Reshaping a nanobody interface with the UPF0102 protein DC042_14270

The nanobody covers an exposed strand near the C-terminus of DC042_14270, a UPF0102 protein from Bacteroidota, along with the loop that follows and parts of the neighboring helices. This surface mixes charged side chains with small hydrophobic patches. All structures and outcomes here are computed rather than measured, so every statement about binding is a prediction from a modeled interface.

Target sequence: MDERHELGQAGEQAAVDHLVSKGYVIIERNWRFGHKEIDIVARDRNDLVVVEVKSRNAPVLELPEQAVNRTKQRFLISAANAFVRYRRIPLEVRFDIIYVVYEKGQPRISHIRNAFYPIL

Starting nanobody: EVQLVESGGGVVQPGGSLRLSCAASGFTFSRFDMYWYRQAAGIERELIASIDPSGTTKYVDSVKGRFTISRDNSENTMYLQMNSLRAEDTGLYYCAALIRESPDDSELYWGQGTLVTVSS

The predicted pose of the binder on its target:
């Protein structure tokens, strides 16, 4: 019944652990402002990194569009803009996708940096 | 430094042809998947074609049979041959590379884009 919730919660923690192990500083998890949502906000050197986490039980090879469609990309860009304005953060914004693939209960990370680009 | 530079865009009448080029530098071109994206005004970039290191190609339905992606690993260059062009093909065309730096870390690099205008 709650397997997808547990998979998503475990996947988010695996993504956080990966980011910390790579030297990122976690700023927010599950940030919400009205209907705007961001899974993870982190700092990587001089970049503010907005991370979308996708959990899977089997190996999946996906391009960014398949994991984060154009509607979701627009949503995340809007949420990032709100976050930056609310917190008055002067950093460049980067959008990443982290896939968490479980094989025999063990998470394997596939982190794609700069996975999509805002419309400007 | 990874660089992707598109060229070959221009103005063409419906039914016409164009050949786009993407010159790549700063990485081992022959090892990585390469992609063409396009972006019409006011919408997000969309994947239209891909080619892997072995030369295997994939296309979205809207361009199948009209567009041909190819690569020349000796020249570090990817191409997009566009035939039977339509007004809806108008947009900015981007070259992209998914570069894996380690088993768990990848980055998607983007070119600056080259403009294709199909008008009568």

Numbering is sequential along each chain and follows no antibody scheme. At the start, the binder's CDR3 residues Asp104, Ser106 and Leu108 pair their backbone with the target strand at His111 and Arg113. Framework residues Glu44 and Glu46 form salt bridges with target Arg74 and Arg70, respectively. Each candidate carries substitutions in the parent, the best nanobody so far.

The first candidate is Ser102→Asp + Ser106→Ile, both in CDR3. Ser102 has no stable contact, while Ser106 pairs with the strand and rests against target Ile112. The candidate ranks lower and is dropped. The model cannot place it reliably, so no contacts explain the loss.

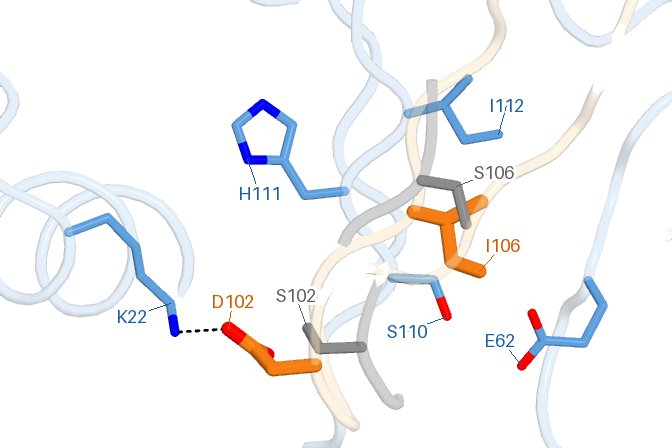
Ser106→Ile and Ser102→Asp with target Lys22, His111 and Ile112, showing old side chains in gray, new ones in orange and target residues in blue. Throughout, dashed lines are the polar contacts of just the one model drawn; the description keeps to bonds found in a majority of the models.

Asp104→Leu + Ser106→Trp alters two strand-pairing residues. Asp104 also touches target His18 and Ile109 and forms a salt bridge with Lys22. This pair is expected to reduce affinity, and the parent stays. No dependable pose emerges, though the lost charge or the added bulk could be responsible.

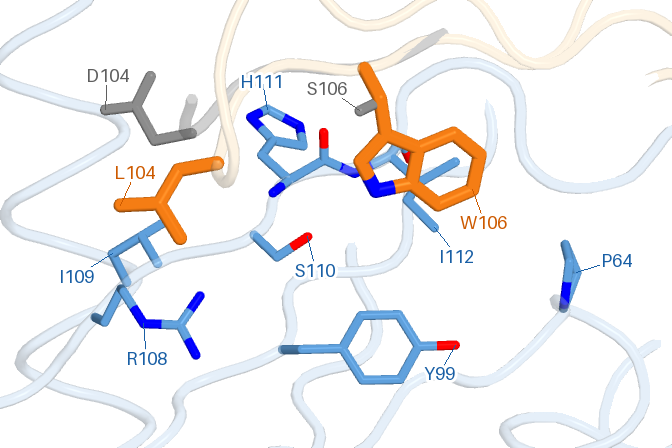
Ser106→Trp and Asp104→Leu laid onto the parent's pose, with target Ile109, His111 and Ile112.

In Asp105→Thr + Leu108→Ile, the outgoing aspartate forms a salt bridge with target Arg113. The leucine lies against target Ala115, its backbone bonded to Arg113 and Asn114. This candidate ranks higher and becomes the parent. Thr105 sits against target His111 and Arg113, while Ile108 keeps the strand pairing and touches Pro64 and Ile112 as well as Ala115. Both new residues are beta-branched, a shape that favors extended backbone, so either may steady the pairing.

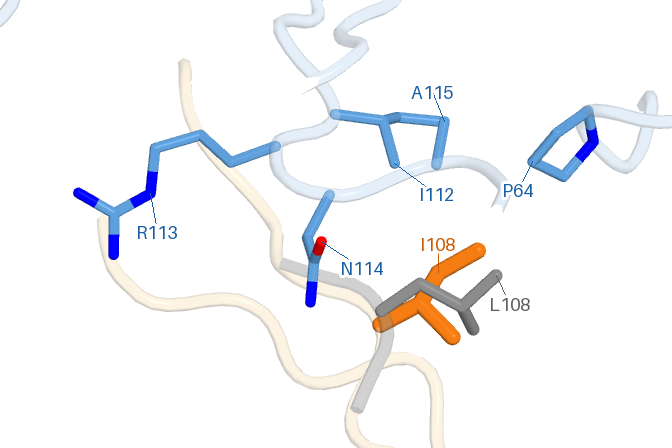
Leu108→Ile with target Pro64, Ile112, Arg113 and Ala115.

Pro103→Glu + Glu107→Leu replaces a CDR3 proline that grazes target Ile109 and a glutamate salt-bridged to target Arg113. The result ranks far worse, has no reliable pose and is discarded. Losing proline's rigidity or the charge pair may be the cause.

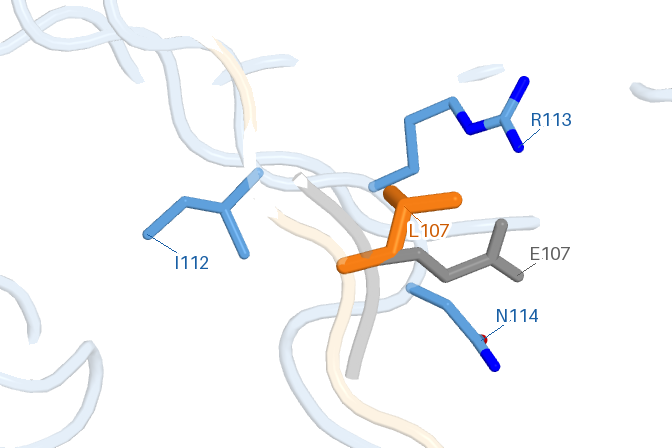
Glu107→Leu laid onto the parent's pose, with target Ile112, Arg113 and Asn114.

Next comes Tyr35→Asp + Ile108→Val. Tyr35, in CDR1, brushes target Leu63, and Ile108 meets the target's Pro64, Ile112 and Ala115. By the model, this candidate is far less likely to bind, so the parent stands. Its placement is uncertain, but valine offers less hydrophobic surface, and aspartate might be repelled by target Glu65.

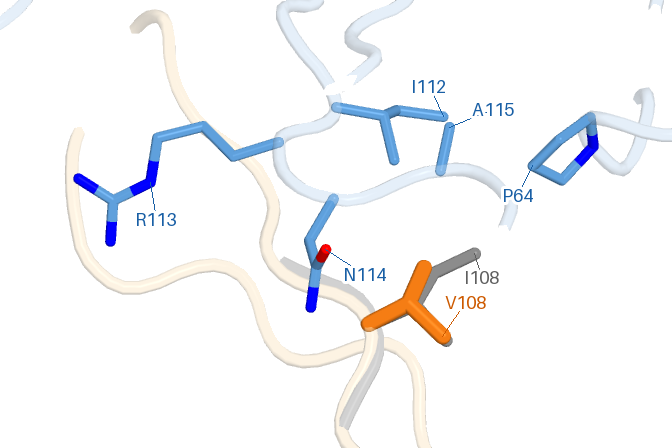
Ile108→Val laid onto the parent's pose, with target Pro64, Ile112 and Ala115.

Arg100→Pro + Pro103→Val + Glu107→Trp moves a proline within CDR3. Arg100 has no lasting contact, Pro103 grazes target Ile109, and Glu107 pairs with target Arg113. The combination ranks far lower and is set aside. With no trustworthy pose, a distorted loop or an oversized tryptophan is only a guess.

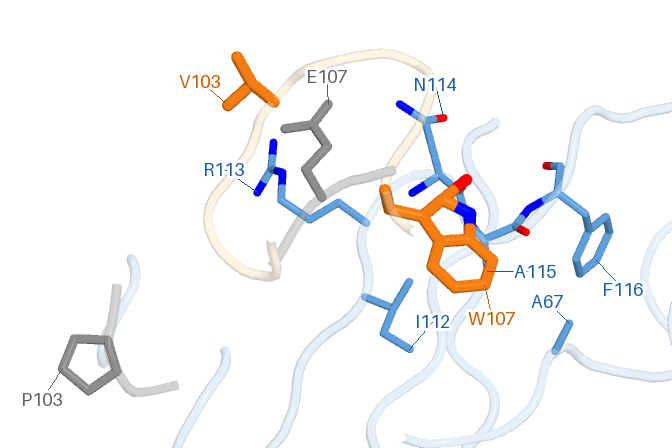
Glu107→Trp and Pro103→Val with target Ile112, Arg113 and Asn114.

Tyr35→Arg + Leu98→Val changes two lightly engaged residues, Tyr35 beside target Leu63 and CDR3's Leu98 beside target Ile112. The pair is expected to enhance affinity and is carried forward. Arg35 forms a salt bridge with target Glu65, Val98 makes no stable contact, and framework Ile43 now meets target Arg70. The new charge pair is a plausible reason, although the substitutions are not tested apart.

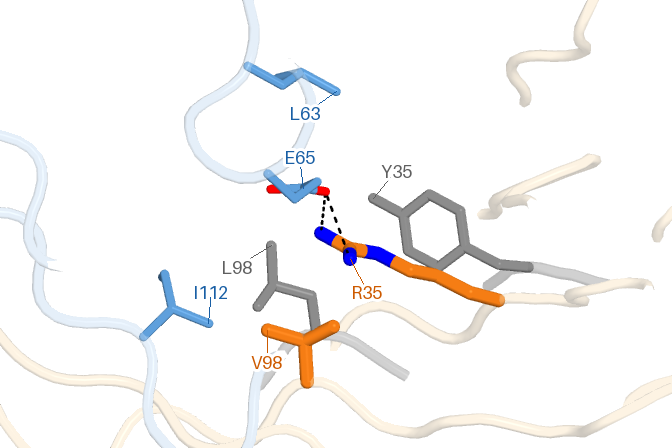
Tyr35→Arg and Leu98→Val with target Leu63, Glu65 and Ile112.

Ser106→Ile + Glu107→His acts where the serine's backbone bonds to target His111 and Arg113 and the glutamate pairs with Arg113. It ranks worse, leaving the parent in place. The backbone bonds survive and His107 touches Arg113, but the salt bridge disappears, as do the contacts of binder Ile43 and Glu44 with target Arg70. Those losses may account for the drop.

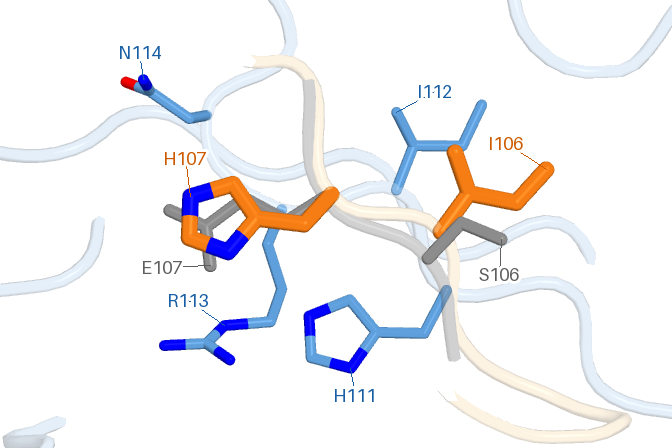
Ser106→Ile and Glu107→His with target His111, Ile112, Arg113 and Asn114.

Phe32→Asn + Arg35→Tyr + Glu107→Trp replaces a CDR1 residue with no regular contact and the charged partners of target Glu65 and Arg113. This candidate ranks far worse and is not kept. No clear pose forms, perhaps because both salt bridges are removed at once.

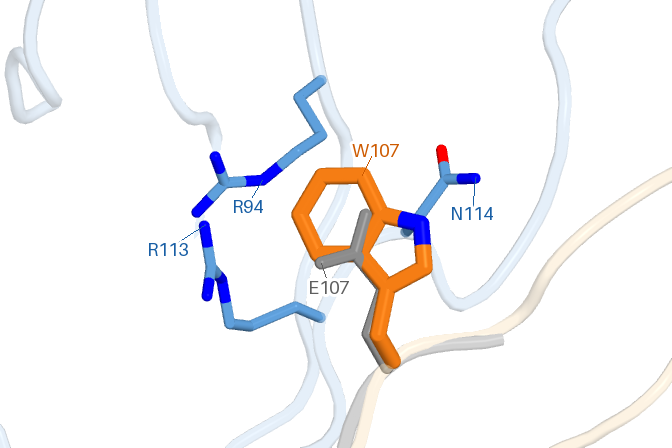
Glu107→Trp with target Arg94, Arg113 and Asn114.

In Glu101→Leu + Ser102→Asp, the old CDR3 glutamate forms a salt bridge with target Arg113, and the serine just reaches target Lys22. The model finds this candidate more likely to bind, making it the parent. Leu101 lies against Arg113 and Asp102 forms a salt bridge with Lys22, although binder Ile43 leaves target Arg70. Arginine's side chain has a hydrocarbon stretch that may suit leucine. Asp102 also appeared in the first candidate, so any benefit from it seems to depend on its neighbors.

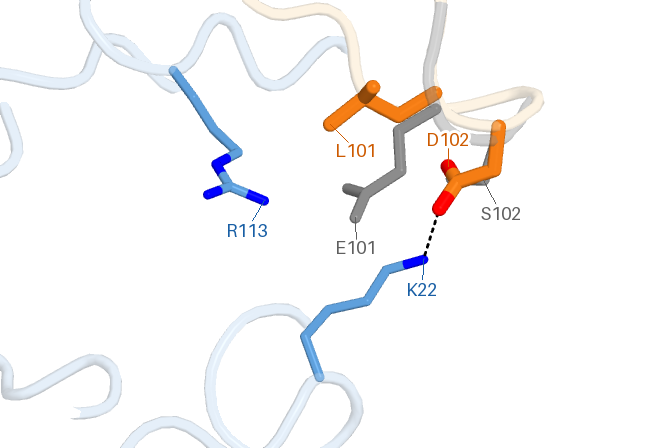
Glu101→Leu and Ser102→Asp with target Lys22 and Arg113.

Thr105→Asp + Ile108→Leu restores two starting residues. Thr105 touches target His111 and Arg113, and Ile108's side chain touches target Ile112 and Ala115. The reversal ranks far lower and is rejected. It gives no reliable pose, but supports the earlier preference for the beta-branched pair.

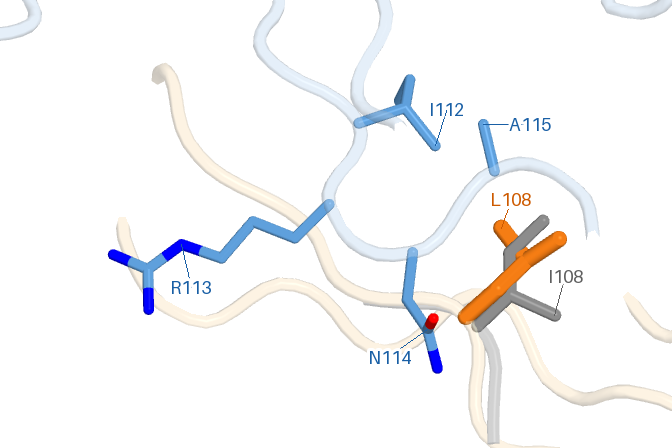
Ile108→Leu with target Ile112, Arg113, Asn114 and Ala115.

Lys58→Tyr + Ile108→His changes a CDR2 lysine with no stable contact and the isoleucine over target Ile112 and Ala115. It ranks lower, and the parent remains. Yet Tyr58 touches target Leu63 and hydrogen-bonds to Gln66, while His108 keeps the old contacts and adds hydrogen bonds to target Glu65 and the Ala115 backbone. These contacts do not explain the loss, though burying a polar ring may carry a cost.

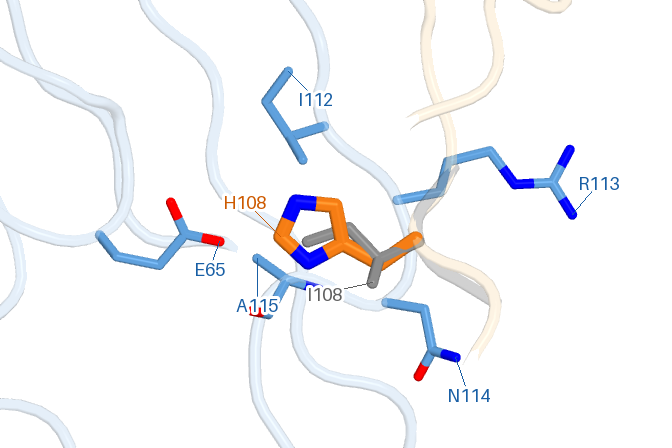
Ile108→His with target Glu65, Ile112 and Ala115.

In Phe32→Tyr + Arg35→Tyr + Thr105→Asp, Phe32 has no steady partner, Arg35 pairs with target Glu65, and Thr105 rests on target His111 and Arg113. The set is expected to reduce affinity sharply and is dropped. Its pose is unresolved, and either reversion, at 35 or 105, could contribute.

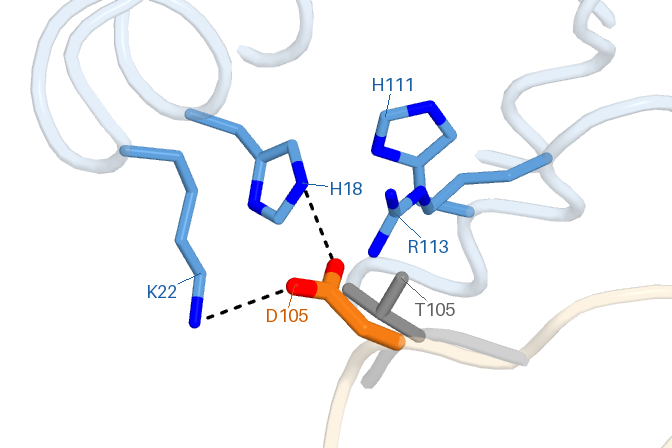
Thr105→Asp with target His18, Lys22, His111 and Arg113.

Val98→Leu + Ser106→Ile + Glu107→His combines an earlier pair with a reversion. Val98 has no stable contact, Ser106 pairs with the target strand, and Glu107 forms its salt bridge with target Arg113. The candidate ranks better and takes over as parent. Ile106 keeps the backbone bonds, while His107 now hydrogen-bonds to Arg113 and also touches target Asn114. Leu98 has no steady target contact. Since the pair lost before, Leu98 or the since-acquired Leu101 and Asp102 may help the loop accommodate it.

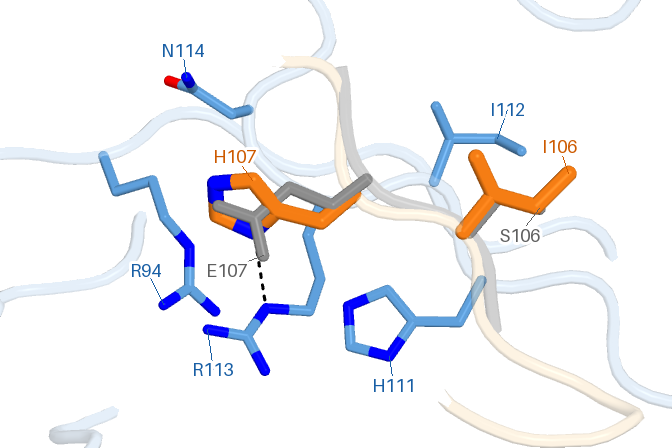
Ser106→Ile and Glu107→His with target Arg94, His111, Arg113 and Asn114.

Leu101→Glu + Ile106→Ser reverts the leucine lying on target Arg113 and the strand-pairing isoleucine. By the model, binding is far less likely, so the parent is retained. Glu101 regains its salt bridge, Ser106 keeps the backbone bonds and Leu98 meets target Ile112, but His107 loses its hydrogen bond to Arg113. Glutamate may compete with histidine for that arginine, though the contacts hardly explain so large a drop.

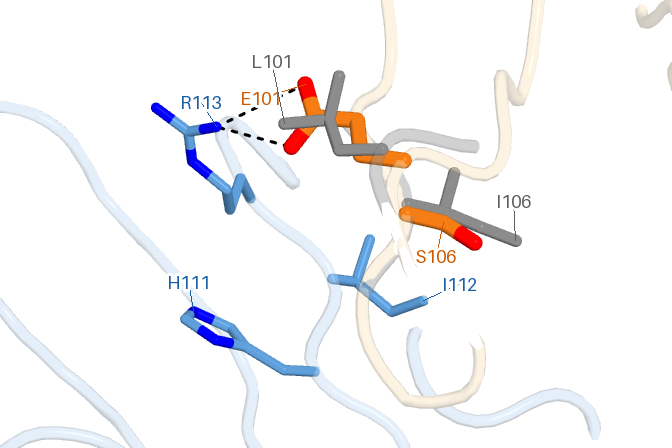
Ile106→Ser and Leu101→Glu with target His111, Ile112 and Arg113.

Arg35→Tyr + Ile106→Ser changes the same strand-pairing residue along with the partner of target Glu65. It ranks worse and is not adopted. Tyr35 touches target Leu63, the backbone bonds persist, and binder Leu47 and Leu98 meet target Glu65 and Ile112, respectively. These contacts apparently cannot make up for the salt bridge, isoleucine's strand preference, or both.

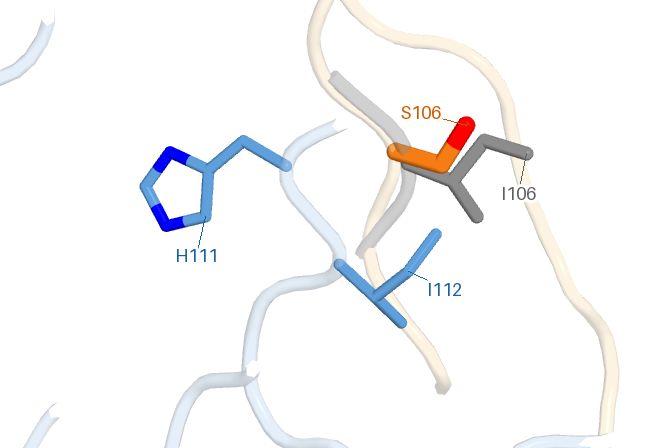
Ile106→Ser with target His111 and Ile112.

Asp102→Lys + Ile108→His replaces an aspartate paired with target Lys22 and the isoleucine against target Ile112. This candidate ranks far lower, and the parent holds. The model settles on no pose, but repulsion between the lysines is plausible, and His108 has already featured in a loss.

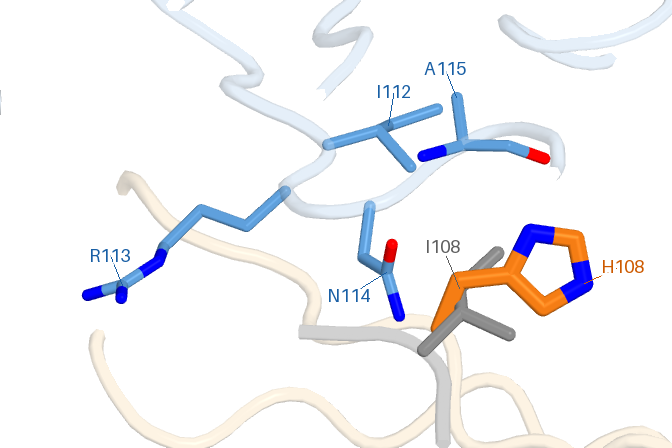
Ile108→His with target Ile112, Arg113, Asn114 and Ala115.

In Asp104→Arg + Ile108→Leu, the old aspartate pairs with target Lys22 and touches Ile109, and the isoleucine contacts target Ile112. The candidate ranks far worse and is discarded. Both positions keep their backbone bonds, but Arg104 lies against target His18 and Ile109 without the salt bridge, and Leu108 touches Ala115 in place of Ile112. Charge reversal, a poorer hydrophobic fit or both may be responsible.

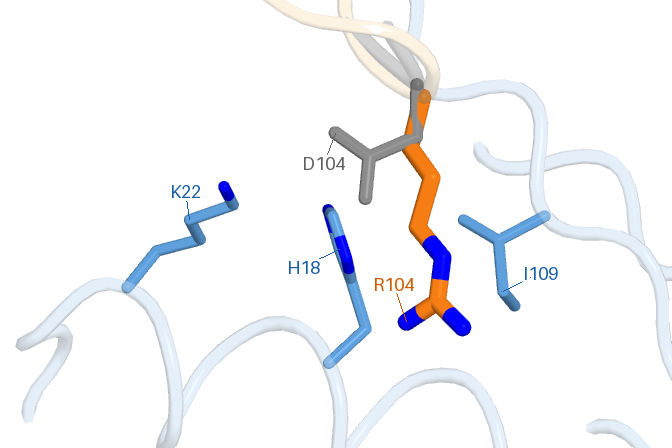
Asp104→Arg with target His18, Lys22 and Ile109.

The best design overall carries Tyr35→Arg + Glu101→Leu + Ser102→Asp + Asp105→Thr + Ser106→Ile + Glu107→His + Leu108→Ile. It ranks far higher than the start, and its interface is predicted with confidence.

Final nanobody: EVQLVESGGGVVQPGGSLRLSCAASGFTFSRFDMRWYRQAAGIERELIASIDPSGTTKYVDSVKGRFTISRDNSENTMYLQMNSLRAEDTGLYYCAALIRLDPDTIHIYWGQGTLVTVSS

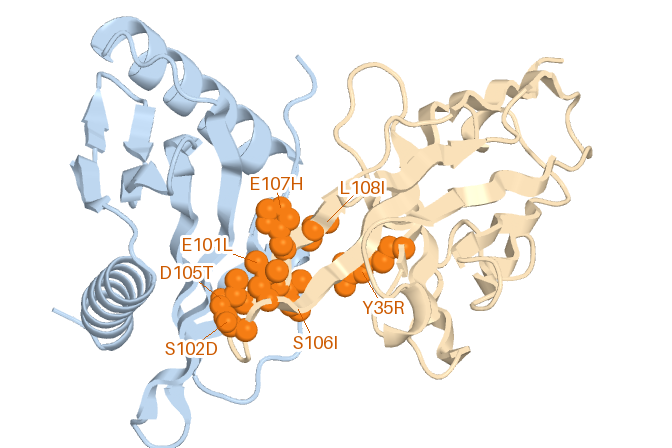
The whole final complex, with the target in pale blue, the binder in pale orange and the side chains that differ from the start as orange spheres.

For this target, the predictions favor a CDR3 whose backbone at 104, 106 and 108 pairs with target His111 and Arg113, with beta-branched side chains at 105, 106 and 108. They favor surrounding target Arg113 with binder Leu101, Thr105 and His107, although the Ile106 and His107 pair gains only in a suitable loop context. Around this core they favor complementary charges: aspartates at 102 and 104 for target Lys22, and arginine at 35 for target Glu65. The unchanged framework glutamates at 44 and 46 serve target Arg74 and Arg70.

The predictions disfavor candidates that put a positive charge at 102 or 104, place tryptophan at 106 or 107, replace Pro103 or Arg35, or exchange Ile108 for valine, leucine or histidine. Because every substitution is tried alongside others, these preferences are best supported as combinations.